The target is a DUF3717 domain-containing protein from Massilia, possibly one domain of it: MLTVQELEAAINFWRHQAPARGNEYALSREVNVLARAYALMIFNRAASIDIDTLDASVRGLIESWRATNPHTD

The starting binder is an antibody Fv: VH: QVQLLQGGAGLLKPSETLSLTCAVYGGLSSIQSLSWIRQPPGKGLEWIGEINKDGTTMYNPSLESRISISVDTSKNQVFLRVRFVTAADTAVYFCSGLPPITSGDSDFDIWGQGTMVTVSS VL: DIVMTQSPLSLPVTPGEPASISCRSSQSLLDSFGNNFLVWYLQKPGQAPHLLIYLNSNLASGVPGRFSGSGSGTDFTLKISRVEVEDVGVYYCMQVFQFPLTFGQGTKLEIK

Folding the sequences together gives this model.
Amino acid sequence: MLTVQELEAAINFWRHQAPARGNEYALSREVNVLARAYALMIFNRAASIDIDTLDASVRGLIESWRATNPHTD
Amino acid sequence: QVQLLQGGAGLLKPSETLSLTCAVYGGLSSIQSLSWIRQPPGKGLEWIGEINKDGTTMYNPSLESRISISVDTSKNQVFLRVRFVTAADTAVYFCSGLPPITSGDSDFDIWGQGTMVTVSS
Amino acid sequence: DIVMTQSPLSLPVTPGEPASISCRSSQSLLDSFGNNFLVWYLQKPGQAPHLLIYLNSNLASGVPGRFSGSGSGTDFTLKISRVEVEDVGVYYCMQVFQFPLTFGQGTKLEIK
């Protein structure tokens, strides 16, 4: 399960990665992919979603973000 | 394929209770949230309320004392009740649903066909 | 309640010409991630409304690319780059920022 709060945190993580790649012109692919999922959660008023039902690209970005916190229980 | 099929009585007298159904063809698991929206003849749209997949309801404060939205999971039906109707409740009533977030290729809503409700004066 | 105000309320157009519909909200619909919680619907004659654009700038599935949404905060615009006859109907903006959800008055687009 992925909460809206977790998705917010993941977007913020990827935003910090994006500035190093020329952020002055566009949001990164990672931020755009996650922002679409976030927008759908808010539009539907879903507090959480099952990440196994999401595109592999979204799931991969979430898994990569979680991997930066090896002590998350 | 998900479809919303509406039913219920369309002609009422003042003070009666409006009861409408929205049957979710494809099952309730196909809908993340379901809203009721009404449109008086020749006028705009008014959001009445919604029920989320987790059973949480939200109602327009203008109707909150008179409205309830409930679900029958065994029949895959969502119900709207509006108590103490008046001529001001005359409208076409729509149910509208949003699908669960499962892919990026299905960004659309699903609407019932609408039910004309007339409250006699 | 957030009040949504559309202009114009009636929009006669010639096929092939662009069209623009304004929607203003009584308070900002912008969140901390830059999302605008504004939706556009089209109600064709005799039909239920259908989603055109969600969160201001995202085209719903099956919506032609001639439709676009722009603006932010309190001022939003729906644009049709080249109006076609099948575009006739009433266009509604709706805010999904806070309850109760509220619609604009509608803009009737018709061929002159």

Numbering runs sequentially along each chain, without an antibody scheme. Binder residues are labelled VH or VL. All structures and outcomes here come from computation, not experiment.

The site comprises the target's helical stretches E8–R15 and A35–N44, plus loop residues R45 and A46. Initially, VL covers the helices, including hydrophobic L40, I42 and F43, while VH hydrogen-bonds to target N44 and forms a salt bridge from VH E50 to target R45.

## Round 1: VH T102N

If VH T102N is introduced, predicted binding stays about the same. This CDR-H3 threonine only grazes target T53, whereas asparagine packs against it. That peripheral contact apparently adds little, and the starting design remains the current lead.

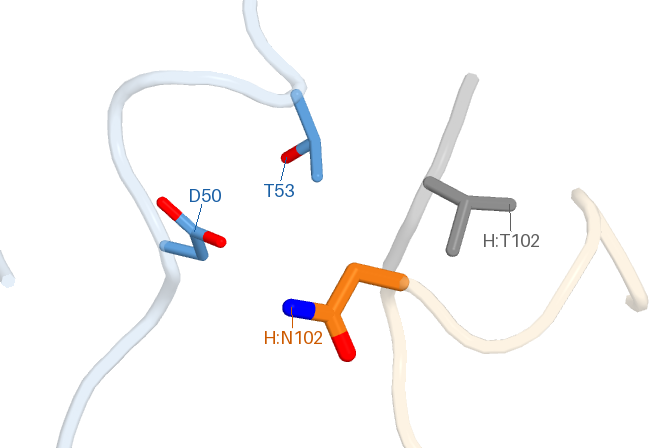
VH T102N near target D50 and T53, with the old side chain gray, the new one orange and target residues blue. Dashes in these pictures mark polar contacts in a single prediction; some don't hold up in repeat predictions, and the text doesn't count them.

## Round 2: VH Q32N

Per the model, VH Q32N probably boosts affinity. In CDR-H1, glutamine rests against target N44 and A46. Asparagine instead hydrogen-bonds to N44 and packs on target R45, which VH S33 now also contacts. VH N52 loses its hydrogen bond to the R45 backbone, but the shorter amide seems placed well enough to compensate. The change is carried forward.

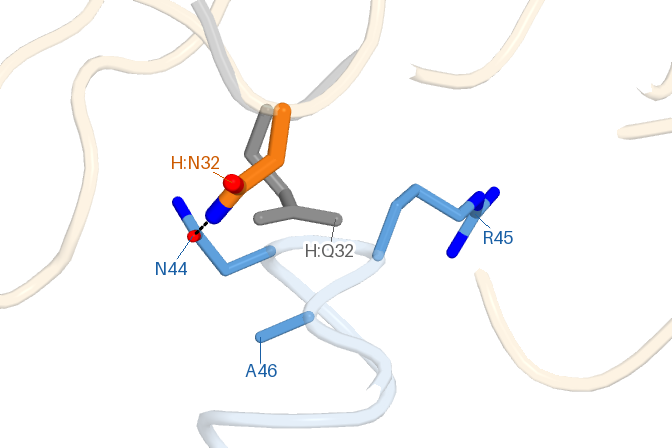
VH Q32N with target N44, R45 and A46, the old binder overlaid on the new pose.

## Round 3: VL F99I

The sequence containing VL F99I is predicted to bind far more loosely. This CDR-L3 phenylalanine lies against target R45; with isoleucine, no reliable complex emerges. A flat ring may support the arginine in a way a branched aliphatic group cannot. The change is dropped.

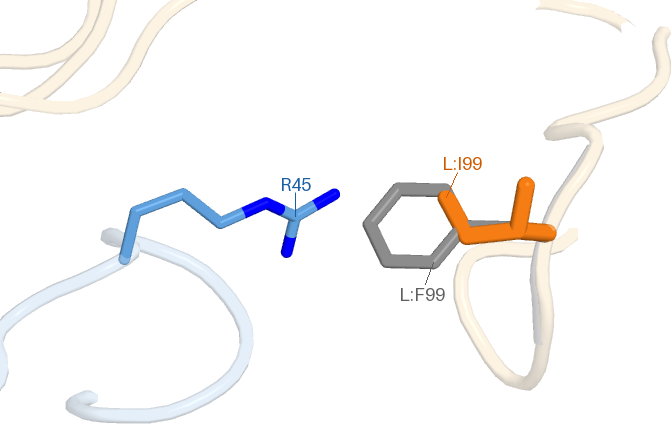
VL F99I, overlaid on the earlier pose, beside target R45.

## Round 4: VL F37L

The VL F37L variant is expected to bind more weakly than the current lead. The CDR-L1 ring covers target A39 and I42, while leucine only brushes I42. VH S103 gains a backbone hydrogen bond to target T53, but VH N32 loses its packing on target R45. Leucine probably fills too little of this hydrophobic surface, and phenylalanine stays.

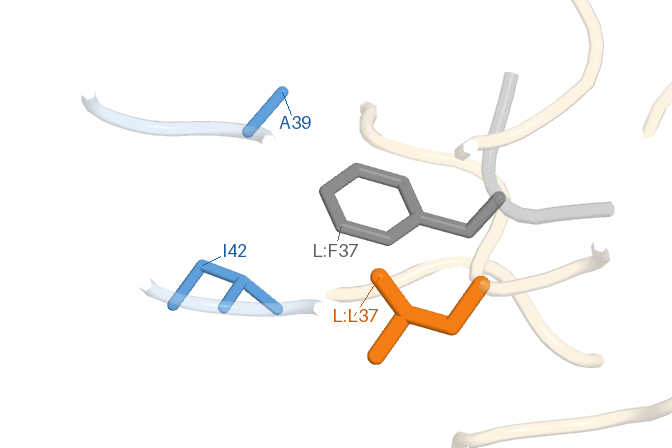
VL F37L beside target A39 and I42.

## Round 5: VL D31L

With VL D31L, the binder is predicted to hold the target much less firmly. Aspartate hardly touches target Y38, yet the variant has no dependable pose. The contacts do not explain this; perhaps aspartate helps shape CDR-L1. It is retained.

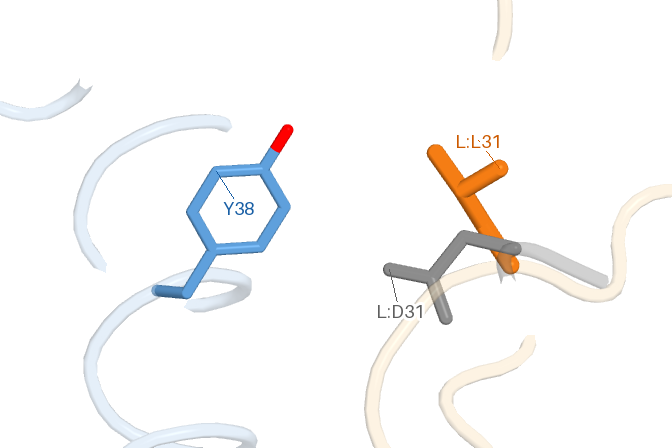
VL D31L, overlaid on the earlier pose, near target Y38.

## Round 6: VH N52Y

Computed affinity following VH N52Y is far lower. This CDR-H2 asparagine now only skims target R45, and tyrosine leaves the binder's placement uncertain. A bulky ring may crowd the residues around the arginine. The current lead stands.

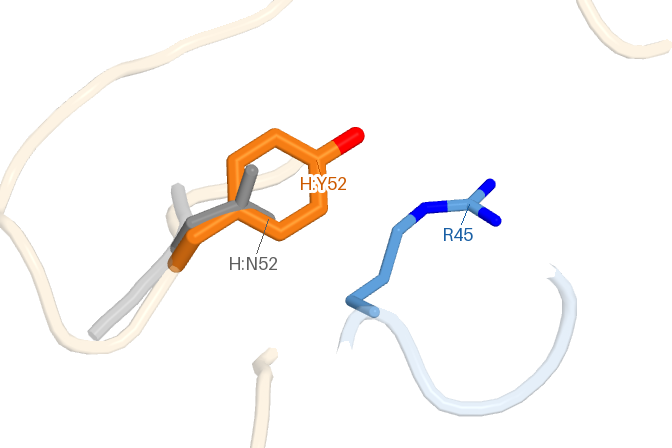
VH N52Y, overlaid on the earlier pose, beside target R45.

## Round 7: VL N35K

If VL N35K is introduced, predicted binding weakens sharply. This CDR-L1 asparagine hydrogen-bonds to the backbone of target A35 and packs on A39. Lysine yields no convincing pose, plausibly because it is too long for that fit and brings positive charge near target R36. Asparagine stays.

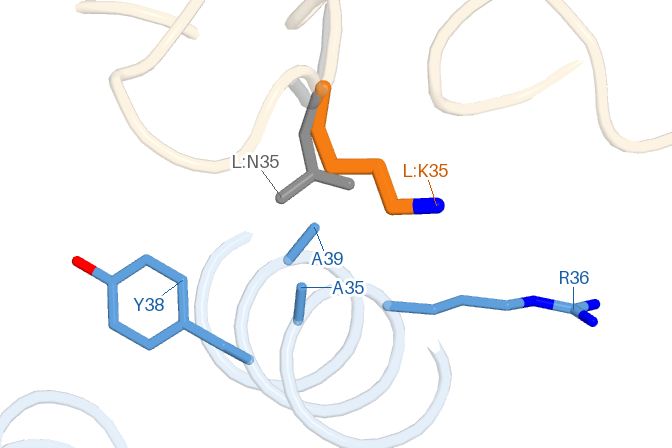
VL N35K, overlaid on the earlier pose, with target A35, R36, Y38 and A39.

## Round 8: VL F33W

Per the model, VL F33W probably lowers affinity. Phenylalanine in CDR-L1 bridges both helical stretches, touching target E8, I11, N12, R15, A35 and Y38. Tryptophan keeps only I11, A35 and Y38, and VL L55 loses contact with target L40. The larger ring seems to seat less well and is not kept.

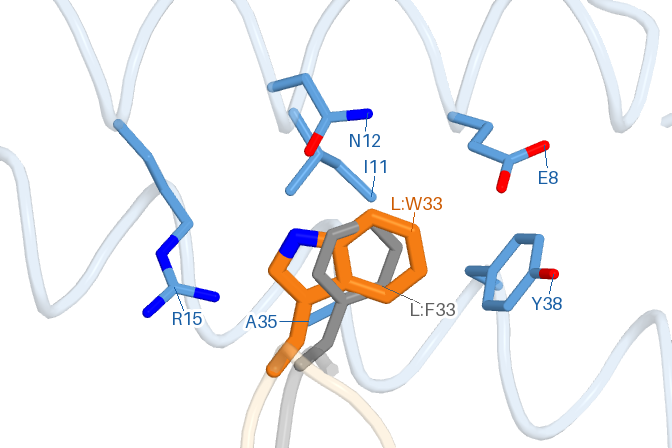
VL F33W among target E8, I11, N12, R15, A35 and Y38.

## Round 9: VL Y54E

The sequence containing VL Y54E is predicted to bind more loosely. This framework tyrosine packs on target L40 and F43; glutamate reaches only L40. Losing aromatic contact and placing charge on a hydrophobic patch probably both cost something. Tyrosine stays.

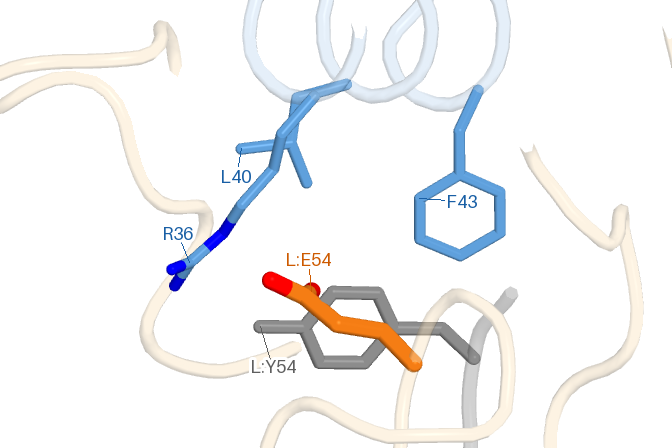
VL Y54E with target R36, L40 and F43.

## Round 10: VH N52Q

The VH N52Q variant is expected to bind more strongly than the current lead. Both amides make only glancing contact with target R45, so the contacts leave the gain unexplained. A slender, flexible side chain may fit where tyrosine's ring does not. VH N52Q joins VH Q32N in the current lead.

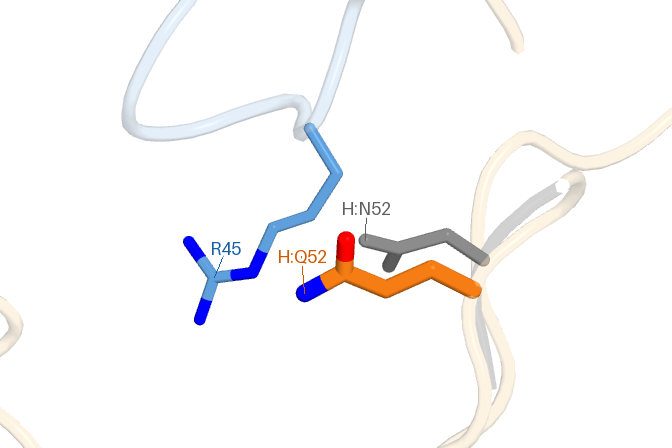
VH N52Q beside target R45.

## Round 11: VH P99L

With VH P99L, the modelled binder holds the target more firmly. Either residue makes a backbone hydrogen bond to target N44. The new contact is elsewhere in CDR-H3, where VH F108 now packs on target F43. Removing proline's constraint may let the loop settle differently. This change is carried forward too.

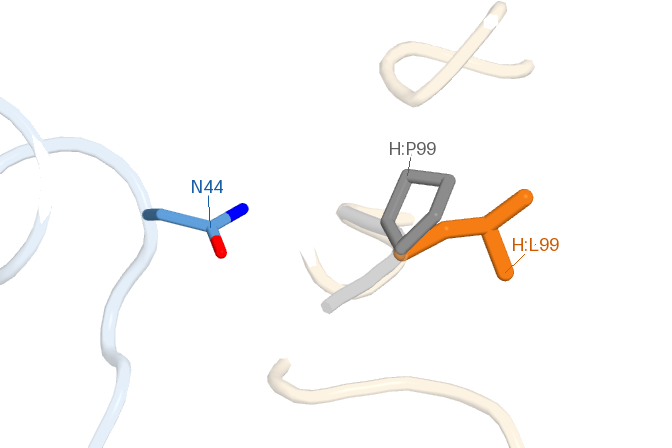
VH P99L beside target N44.

## Round 12: VH I101K

Computed affinity following VH I101K is essentially unchanged. This CDR-H3 isoleucine packs on target L40, F43 and N44. Lysine packs only on L40 but preserves the backbone hydrogen bond to N44, which may matter more here than the side chain. The current lead keeps isoleucine.

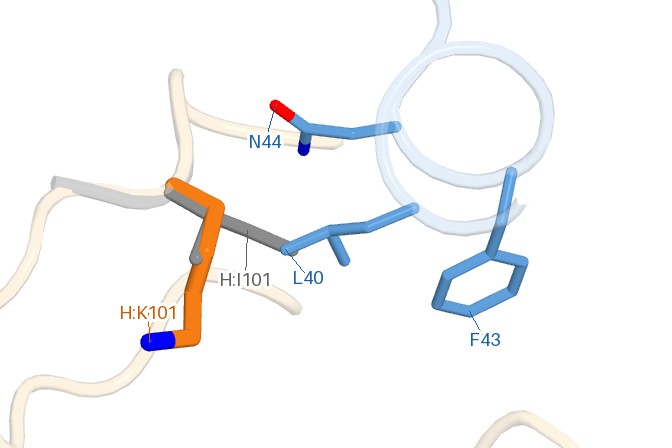
VH I101K with target L40, F43 and N44.

## Round 13: VL F37R

If VL F37R is introduced, predicted binding falls steeply. Phenylalanine covers target A39 and I42, whereas arginine gives no trustworthy complex. Together with the leucine result, this suggests that the patch needs a broad nonpolar face and tolerates positive charge poorly. The change is discarded.

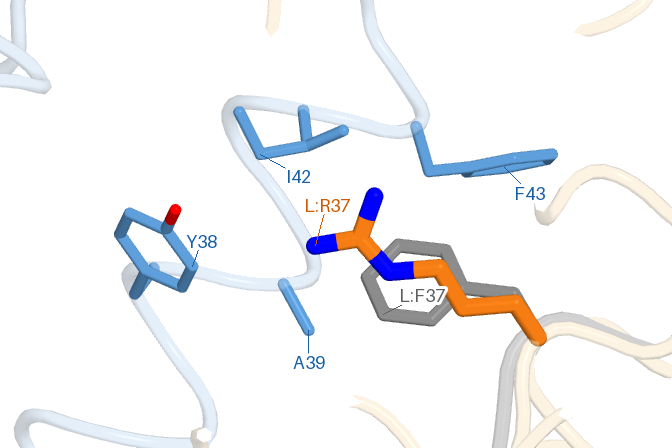
VL F37R, overlaid on the earlier pose, with target Y38, A39, I42 and F43.

## Round 14: VL F99W

Per the model, VL F99W probably leaves affinity about the same. Phenylalanine touches target R45 only lightly in the current lead, while tryptophan packs against it. Given the isoleucine result, aromatic character seems to matter more than ring size. Phenylalanine is retained.

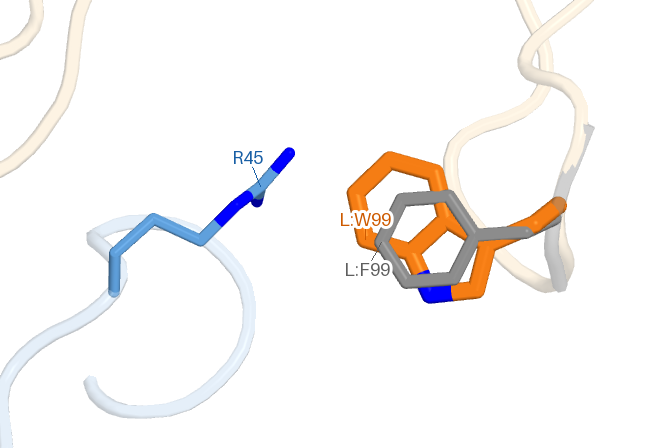
VL F99W beside target R45.

## Round 15: VH F108D

The sequence containing VH F108D is predicted to bind more loosely. Phenylalanine packs on target F43, while aspartate makes no lasting target contact. This supports the inference that the aromatic contact gained in round 11 contributes. The change is dropped.

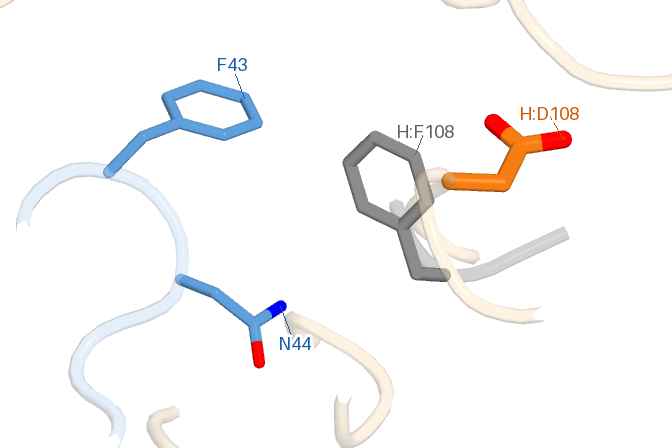
VH F108D near target F43 and N44.

## The final design

The best design carries VH Q32N/N52Q/P99L. It is predicted to bind far better than the start, with moderate confidence in the modelled interface.

Final sequence: VH: QVQLLQGGAGLLKPSETLSLTCAVYGGLSSINSLSWIRQPPGKGLEWIGEIQKDGTTMYNPSLESRISISVDTSKNQVFLRVRFVTAADTAVYFCSGLLPITSGDSDFDIWGQGTMVTVSS VL: DIVMTQSPLSLPVTPGEPASISCRSSQSLLDSFGNNFLVWYLQKPGQAPHLLIYLNSNLASGVPGRFSGSGSGTDFTLKISRVEVEDVGVYYCMQVFQFPLTFGQGTKLEIK

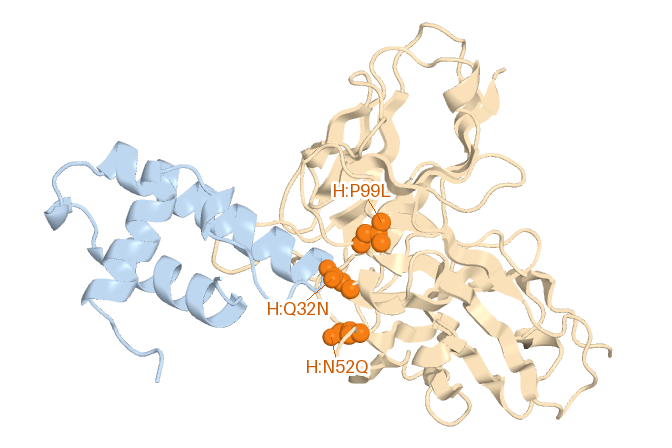
The final complex, with the target pale blue, the binder pale orange and side chains that differ from the start as orange spheres.

## What the target wants

The predictions favor a hydrophobic cover over target A39, L40, I42 and F43, including aromatic rings at VL F37, VL Y54 and VH F108. They prefer phenylalanine at VL 33, between the helices, and asparagine at VL 35, against the target A35 backbone.

At target N44, they favor hydrogen bonds from VH N32 and the CDR-H3 backbone, with leucine rather than proline at VH 99. Around target R45, the best design keeps the untested VH E50 salt bridge, with glutamine at VH 52 and an aromatic ring at VL 99.

The predictions argue against charge at VL 37, VL 54 or VH 108, extra bulk such as VL F33W or VH N52Y, and lysine at VL 35. They also favor keeping VL D31 despite its slight contact, while VH 101 and 102 tolerate the substitutions tried.